A binder at this site on the protein-export protein SecB, from a Rhodospirillaceae bacterium, faces a mixed chemical problem: a strand edge offers backbone hydrogen bonds, with charged side chains on one flank and a partly hydrophobic helical surface on the other. All structures here are modelled, and every verdict on binding is a prediction drawn from the computed interface, not a measurement.

Target sequence: MNSSENKLEYSIGVRNQYLKDISFENPQAPEIFTKNIKPEVDISVDIKANIKNGNTYEVILYLKVIYQFESKIIFMIETEYGGVFDLSKIEKKDLEFVTLVECPKILFPYLRQIVSNLTSYGGYPSVLIEPIDFNSIFKQHKNKQ

Starting minibinder, 63 residues: RRKSRHDLFTEEFEERIKKYPENATHLKLDPKELGLNAKSMSATFLKDKDDPGLFYLAIRIKV

Folding the sequences together gives this model.
């Protein structure tokens, strides 16, 4: 039995993707590179999906990554990365799922690469933040309703 | 320094939650069940009833 053939698939038209804003702060360079500390790490991944016209949605991911120690920033990354998606073949009941799960699944790998590049430029071993299982998070949302 | 784009998102998001708290769903997530090496994780979903073409998801991870 091939369960993948019974899986519902969404027809999503990716129209374009774009970096809207980026910042990288590295205030303790170069002195930080000779220190052996275990940083505190906070990650925020925020998604805003809004209709642009008709059945076209803009989905924007706002990423903030903070490495700090004793309340002092080692480095901080902020990235606003988005895309425009044609969702004309998506039923209204599925729009929340598609915009908060499937579209972010398409966009998030590019954010992970941006962070890797920025940390590398910052003089650190590159940081590839772990992928996020948006589908599992959304399922918990629906199970709790 | 001017407010970042993330700060502006946060302000808009929090204002919408204050207006209609019942439209927000707050989740405490187990990072291990999600395959993440992190200490804690949470998420908040928001549908704004005044703007049905708008969806939010805010995820917070402490590694």

The binder's third strand pairs with the target's edge, while its helix lies across the target's sheet. All substitutions are in the binder, and each variant is made from and compared with the running best, initially the starting design.

With p.Leu57Phe and p.Lys62Arg, predicted binding is weaker. Both lie in the third strand. The ring keeps leucine's contacts with target Ile47 and Leu100 and adds Phe134 and Ile137, while arginine preserves the salt bridge to target Asp42. These contacts do not explain the decline.

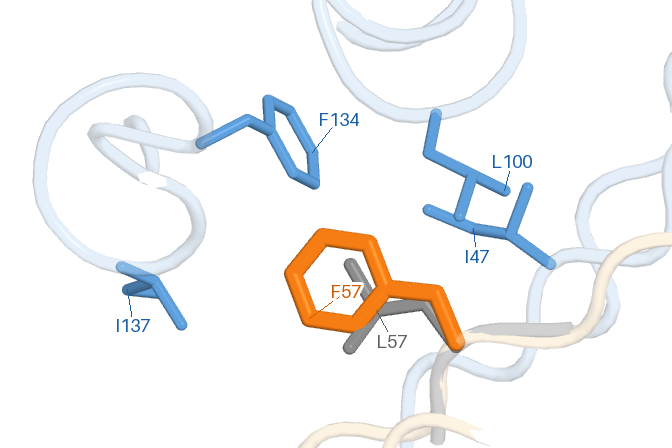
Substitution p.Leu57Phe with target Ile47, Leu100, Phe134 and Ile137; in close-ups the old side chain is gray, the new one orange and target residues blue. In every panel, a dashed line is a polar contact in that particular model; the discussion ignores those that don't recur across predictions.

Combining p.Arg5Phe and p.Leu27Gly gives a much poorer predicted binder. Phenylalanine in the helix cannot keep arginine's salt bridge to target Glu80, and glycine in the first strand gives up packing against target Gln140, His141 and most of Lys144. Either loss could be responsible.

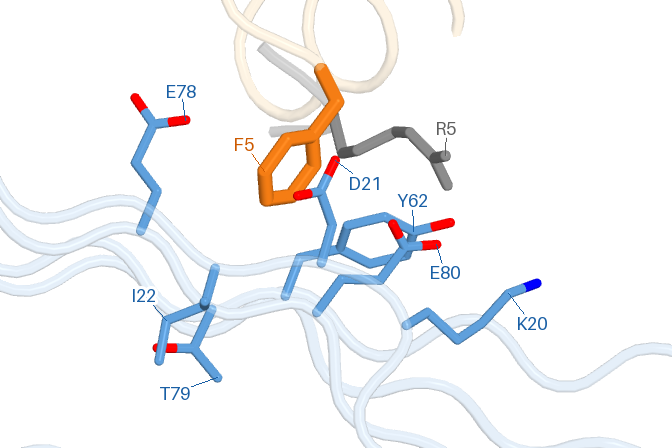
Substitution p.Arg5Phe with target Asp21, Tyr62, Glu78 and Glu80.

The pair p.Leu57Val and p.Arg60Ser is predicted to be tolerated. Valine still reaches target Ile47 and Leu100, whereas serine loses the salt bridge to target Asp46, suggesting that this bridge is dispensable here. Neither is retained.

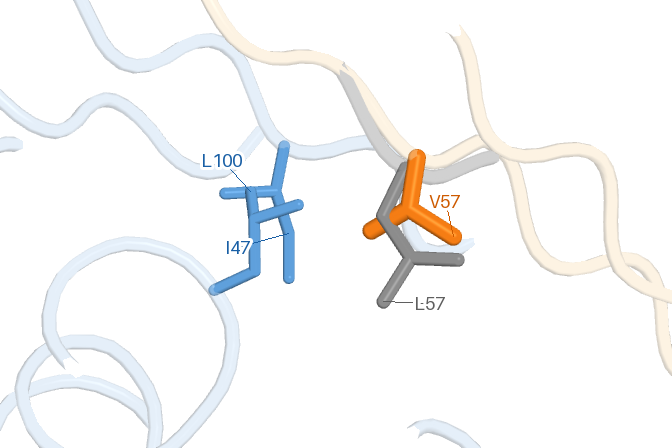
Substitution p.Leu57Val with target Ile47 and Leu100.

With p.Thr10Val and p.Phe13Met, the modelled interface improves, and both are carried forward. Neither helix position had a steady target contact, and now only Val10 grazes target Asp46. Binder Phe9 gains contact with target Ile47, so the benefit may be indirect, through how the helix sits.

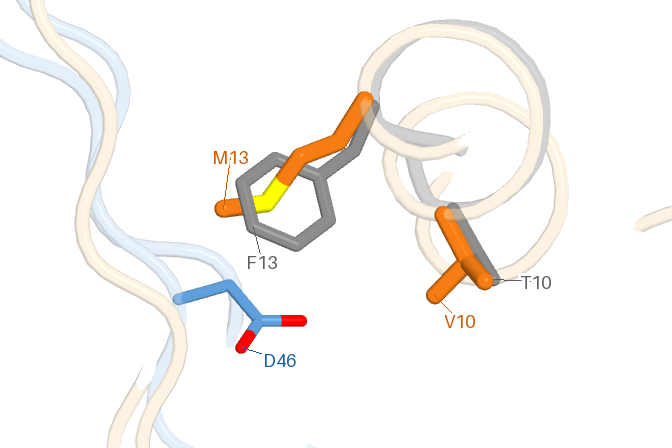
Substitutions p.Thr10Val and p.Phe13Met with target Asp46.

Predicted affinity decreases sharply with p.Ile59Tyr. This third-strand residue keeps its backbone bond and its packing on target Val45 and Phe134, and adds Ile132 and Ile137. A large ring with a hydroxyl probably suits this hydrophobic recess poorly, despite touching more of it.

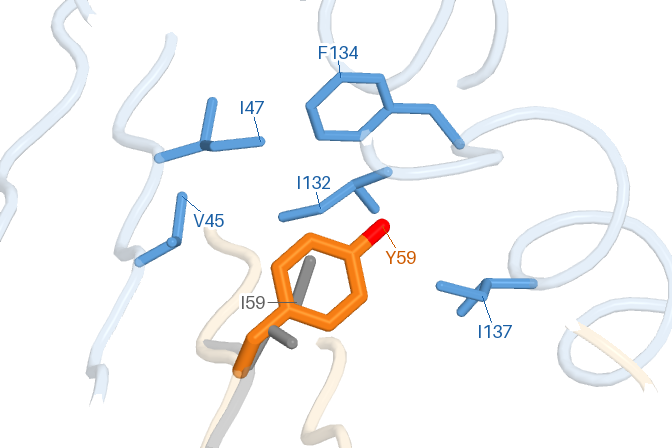
Substitution p.Ile59Tyr with target Val45, Ile132, Phe134 and Ile137.

The substitution p.Phe45Leu is predicted to be advantageous and joins the running best. In the second strand, leucine keeps target Phe138 and His141 but no longer reaches Leu100 or Ile137. The smaller side chain may let the binder settle better; elsewhere, binder Asp7 gains a salt bridge to target Lys64.

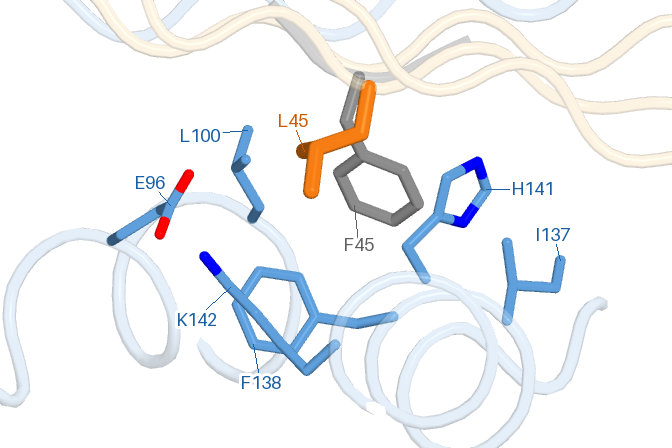
Substitution p.Phe45Leu with target Leu100, Ile137, Phe138 and His141.

Predicted binding is far weaker with p.Arg5Leu and p.Asn37Met. Leucine touches target Asp21 and Glu80 but loses the salt bridge, while loop residue 37 keeps its backbone bond to target Glu130. The missing charge is a plausible cause, though backbone bonds to target His141 also disappear.

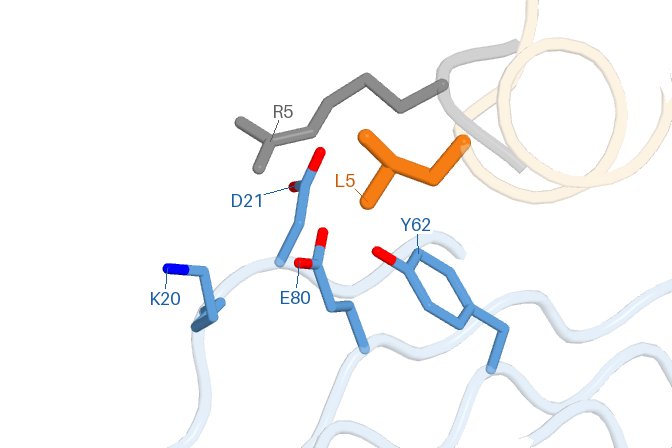
Substitution p.Arg5Leu with target Asp21, Tyr62 and Glu80.

For p.Lys47Ser, predicted affinity is essentially unchanged. This second-strand lysine, initially paired with target Glu96, sits near the like charge of target Lys142 in the running best. Serine removes that proximity but only brushes Glu96, and is not kept.

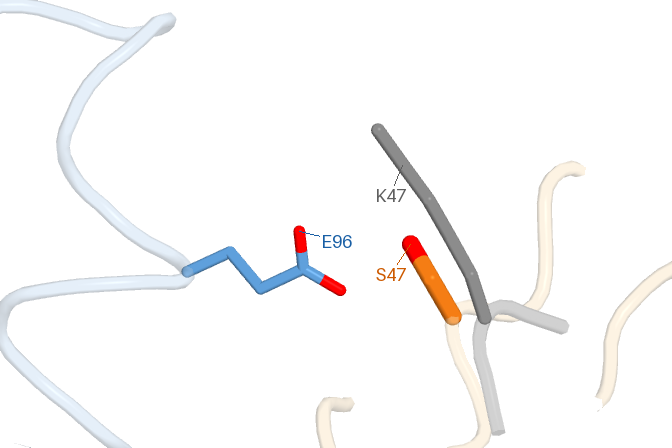
Substitution p.Lys47Ser with target Glu96.

With p.Leu45Asp and p.Val63Leu, the modelled interface deteriorates greatly. Aspartate bonds to target His141 and Lys142, but abandons Phe138 and approaches the negative Glu96. The terminal leucine keeps target Val41 and loses Ile43. A charge beside the hydrophobic patch may be costly, but its effect is not isolated.

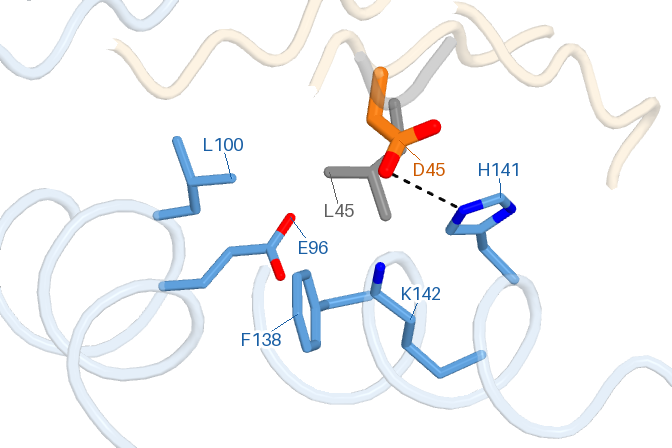
Substitution p.Leu45Asp with target Glu96, Phe138, His141 and Lys142.

The variant carrying p.Arg5Val and p.Ile59Leu is a far poorer predicted binder. Valine forfeits the bridge to target Glu80, and leucine trades target Phe134 for Val45 and Ile132. Lost charge pairing, altered side-chain shape or both could account for this.

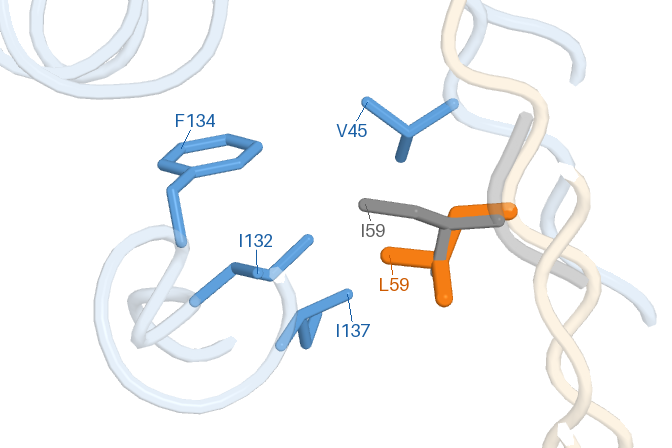
Substitution p.Ile59Leu with target Val45, Ile132, Phe134 and Ile137.

Predicted binding holds steady with p.Leu54Ala, which is not adopted. At the start of the third strand, leucine rests on target Lys48, whereas alanine only skims it. Binder Met13 and Tyr56 now contact that lysine and may compensate.

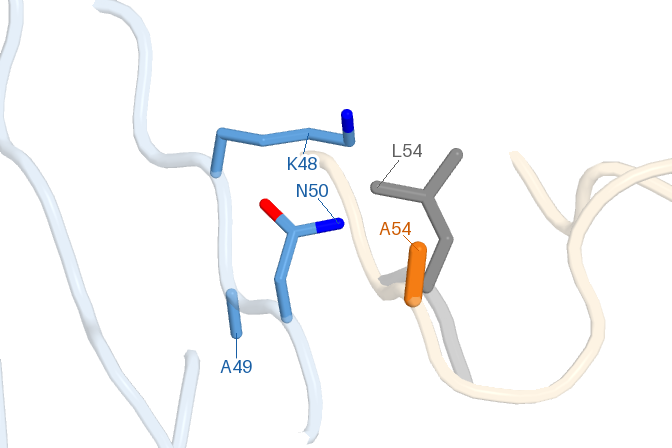
Substitution p.Leu54Ala with target Lys48, Ala49 and Asn50.

Predicted affinity increases with p.Phe9Met and p.Lys62Arg, and both enter the running best. Methionine covers the same target residues as the ring, Asp46, Lys48 and Tyr62, and arginine keeps the bridge to target Asp42. A flexible chain may fit this uneven surface better, but neither substitution can be credited alone.

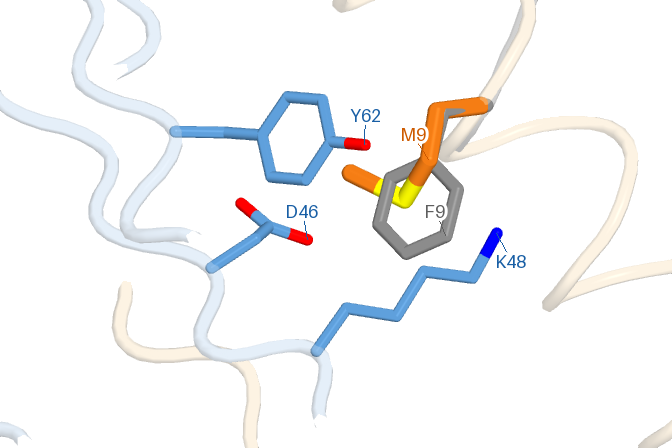
Substitution p.Phe9Met with target Asp46, Lys48 and Tyr62.

Together, p.Arg5Phe and p.Gly53Asn are predicted to be damaging. The ring touches target Asp21 and Glu80, but arginine's salt bridges to both are gone. Asparagine, in the loop before the third strand, replaces a backbone bond to target Ile51 with packing.

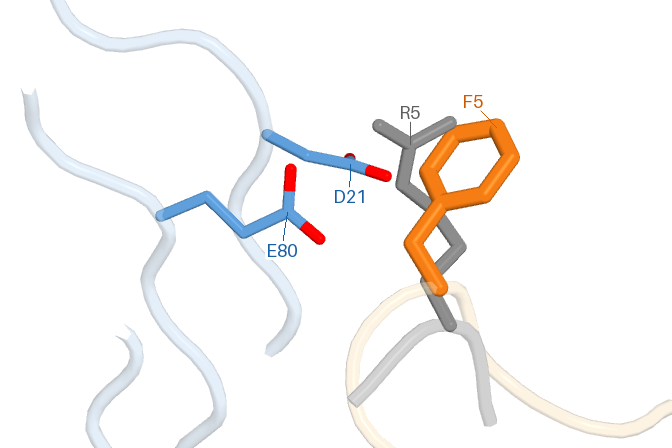
Substitution p.Arg5Phe with target Asp21 and Glu80.

On its own, p.Gly53Asp is predicted to be tolerated and is not retained. It makes the same exchange at target Ile51, which suggests that the preceding decline owes more to losing binder Arg5.

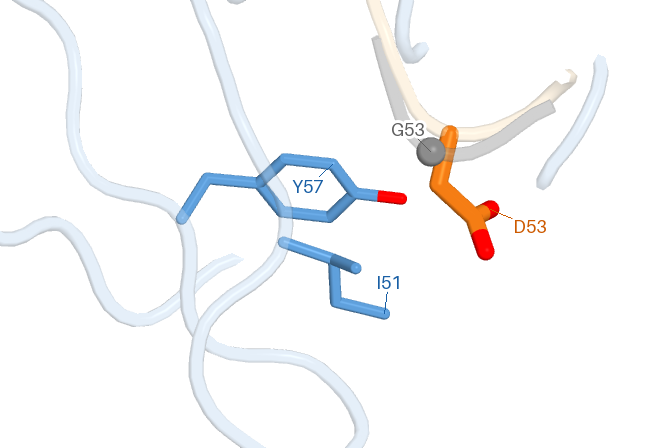
Substitution p.Gly53Asp with target Ile51 and Tyr57.

With p.His6Phe and p.Leu36Phe, the modelled interface is about as good as before. The helix ring loses histidine's hydrogen bond to target Asp46 but spreads onto Ser44 and Glu78; the loop ring extends from target Glu130 to Pro131 and Ile132. The broader contact brings no net gain, and neither is kept.

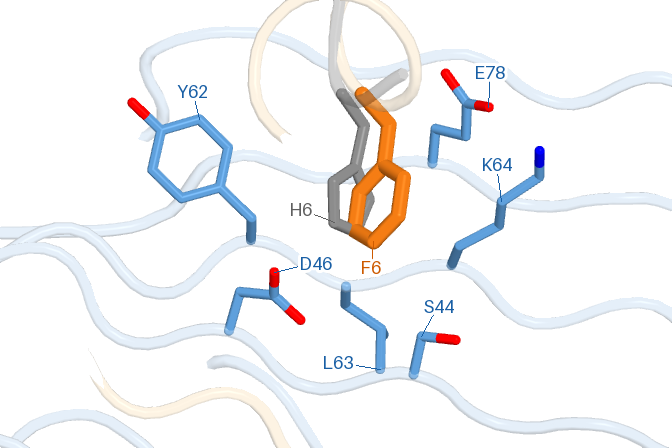
Substitution p.His6Phe with target Ser44, Asp46, Tyr62, Lys64 and Glu78.

The pair p.Met9Glu and p.Asn37Asp yields a poorer predicted binder. Glutamate forms a salt bridge to target Lys48 but stops packing on Asp46, and aspartate brings a negative charge near target Glu130. Either added carboxylate may be unwelcome among these acids.

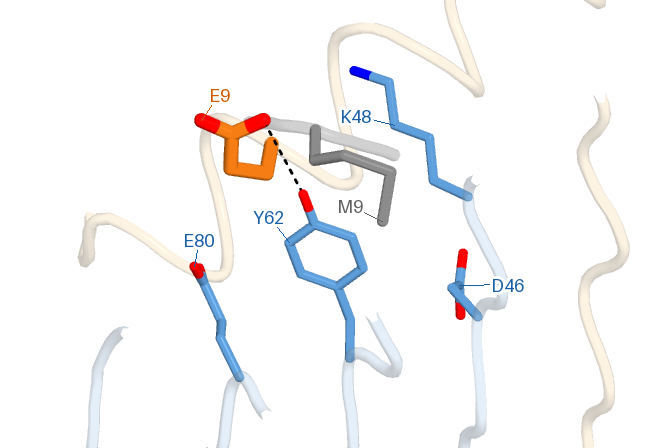
Substitution p.Met9Glu with target Asp46, Lys48 and Tyr62.

With p.Ser4Asp, predicted affinity decreases. Just before the helix, serine hydrogen-bonds to target Glu78; aspartate is ill-suited to donate that bond and makes no steady contact. Binder His6 also loses its hold on target Asp46, suggesting a local shift.

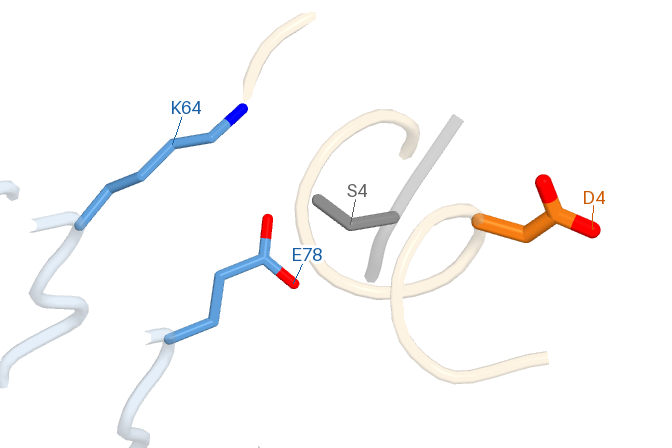
Substitution p.Ser4Asp with target Lys64 and Glu78.

The modelled interface deteriorates with p.Asn37Asp and p.Tyr56His. In the third strand, histidine reproduces tyrosine's contacts with target Asp46 and Lys48, while aspartate again sits near target Glu130. Repulsion there would fit both variants containing Asp37, although neither isolates it.

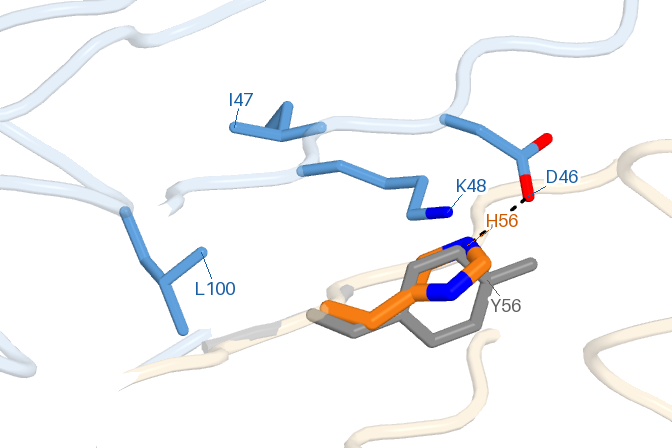
Substitution p.Tyr56His with target Asp46 and Lys48.

For p.Ile61Tyr, predicted binding is about the same, and isoleucine stays. Tyrosine keeps the backbone bond to target Ile43 and adds packing on Ile43 and Ile132. The end of the third strand seems to have room for a ring without rewarding it.

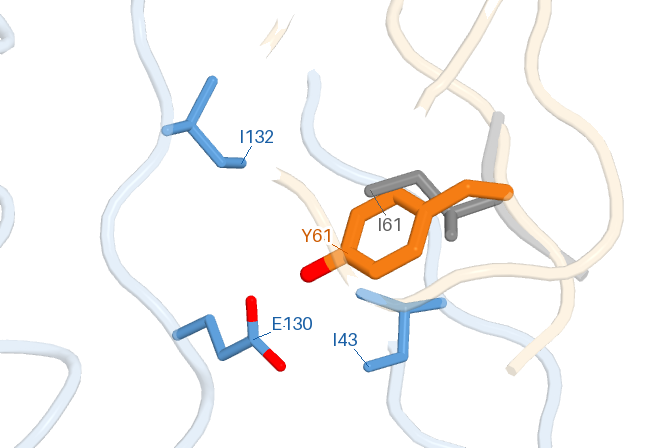
Substitution p.Ile61Tyr with target Ile43, Glu130 and Ile132.

The overall best design carries p.Phe9Met, p.Thr10Val, p.Phe13Met, p.Phe45Leu and p.Lys62Arg. It is a far better predicted binder than the start, and its interface is modelled with confidence.

Final sequence: RRKSRHDLMVEEMEERIKKYPENATHLKLDPKELGLNAKSMSATLLKDKDDPGLFYLAIRIRV

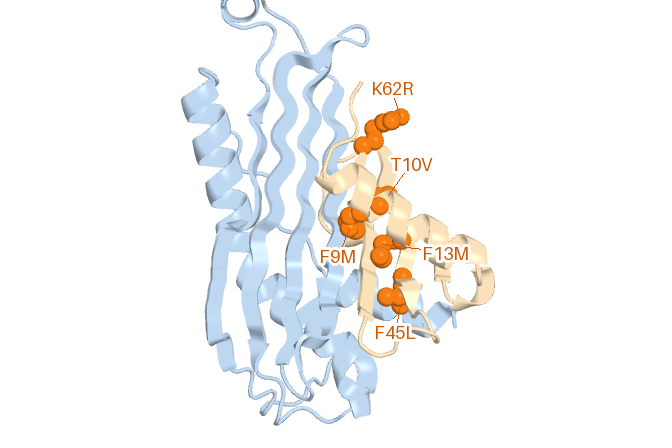
The final complex, with the target pale blue, the binder pale orange and side chains that differ from the start as orange spheres.

The predictions favor a binder whose positions 55, 57, 59, 61 and 63 pair through the backbone with the target strand from Ala49 to Val41. On the hydrophobic flank they favor moderate aliphatic side chains: Ile59 against target Phe134 and Ile137, Leu45 against Phe138 and His141, and leucine or valine at 57. Binder Phe55 and Leu27 also rest on the target's helices, though neither is varied alone.

On the charged flank they favor Ser4 donating a hydrogen bond to target Glu78, and Arg5 facing target Asp21 and Glu80; every variant lacking that arginine fares worse, although each carries a second substitution. Met9 with Arg62, and Val10 with Met13, are favored as pairs, while binder positions 47, 53, 54 and 61 tolerate the replacements tried. The predictions disfavor tyrosine at 59, aspartate at 4 and, less certainly, acidic residues at 9, 37 and 45. Enlarging a side chain to reach more of the target brings no predicted gain by itself.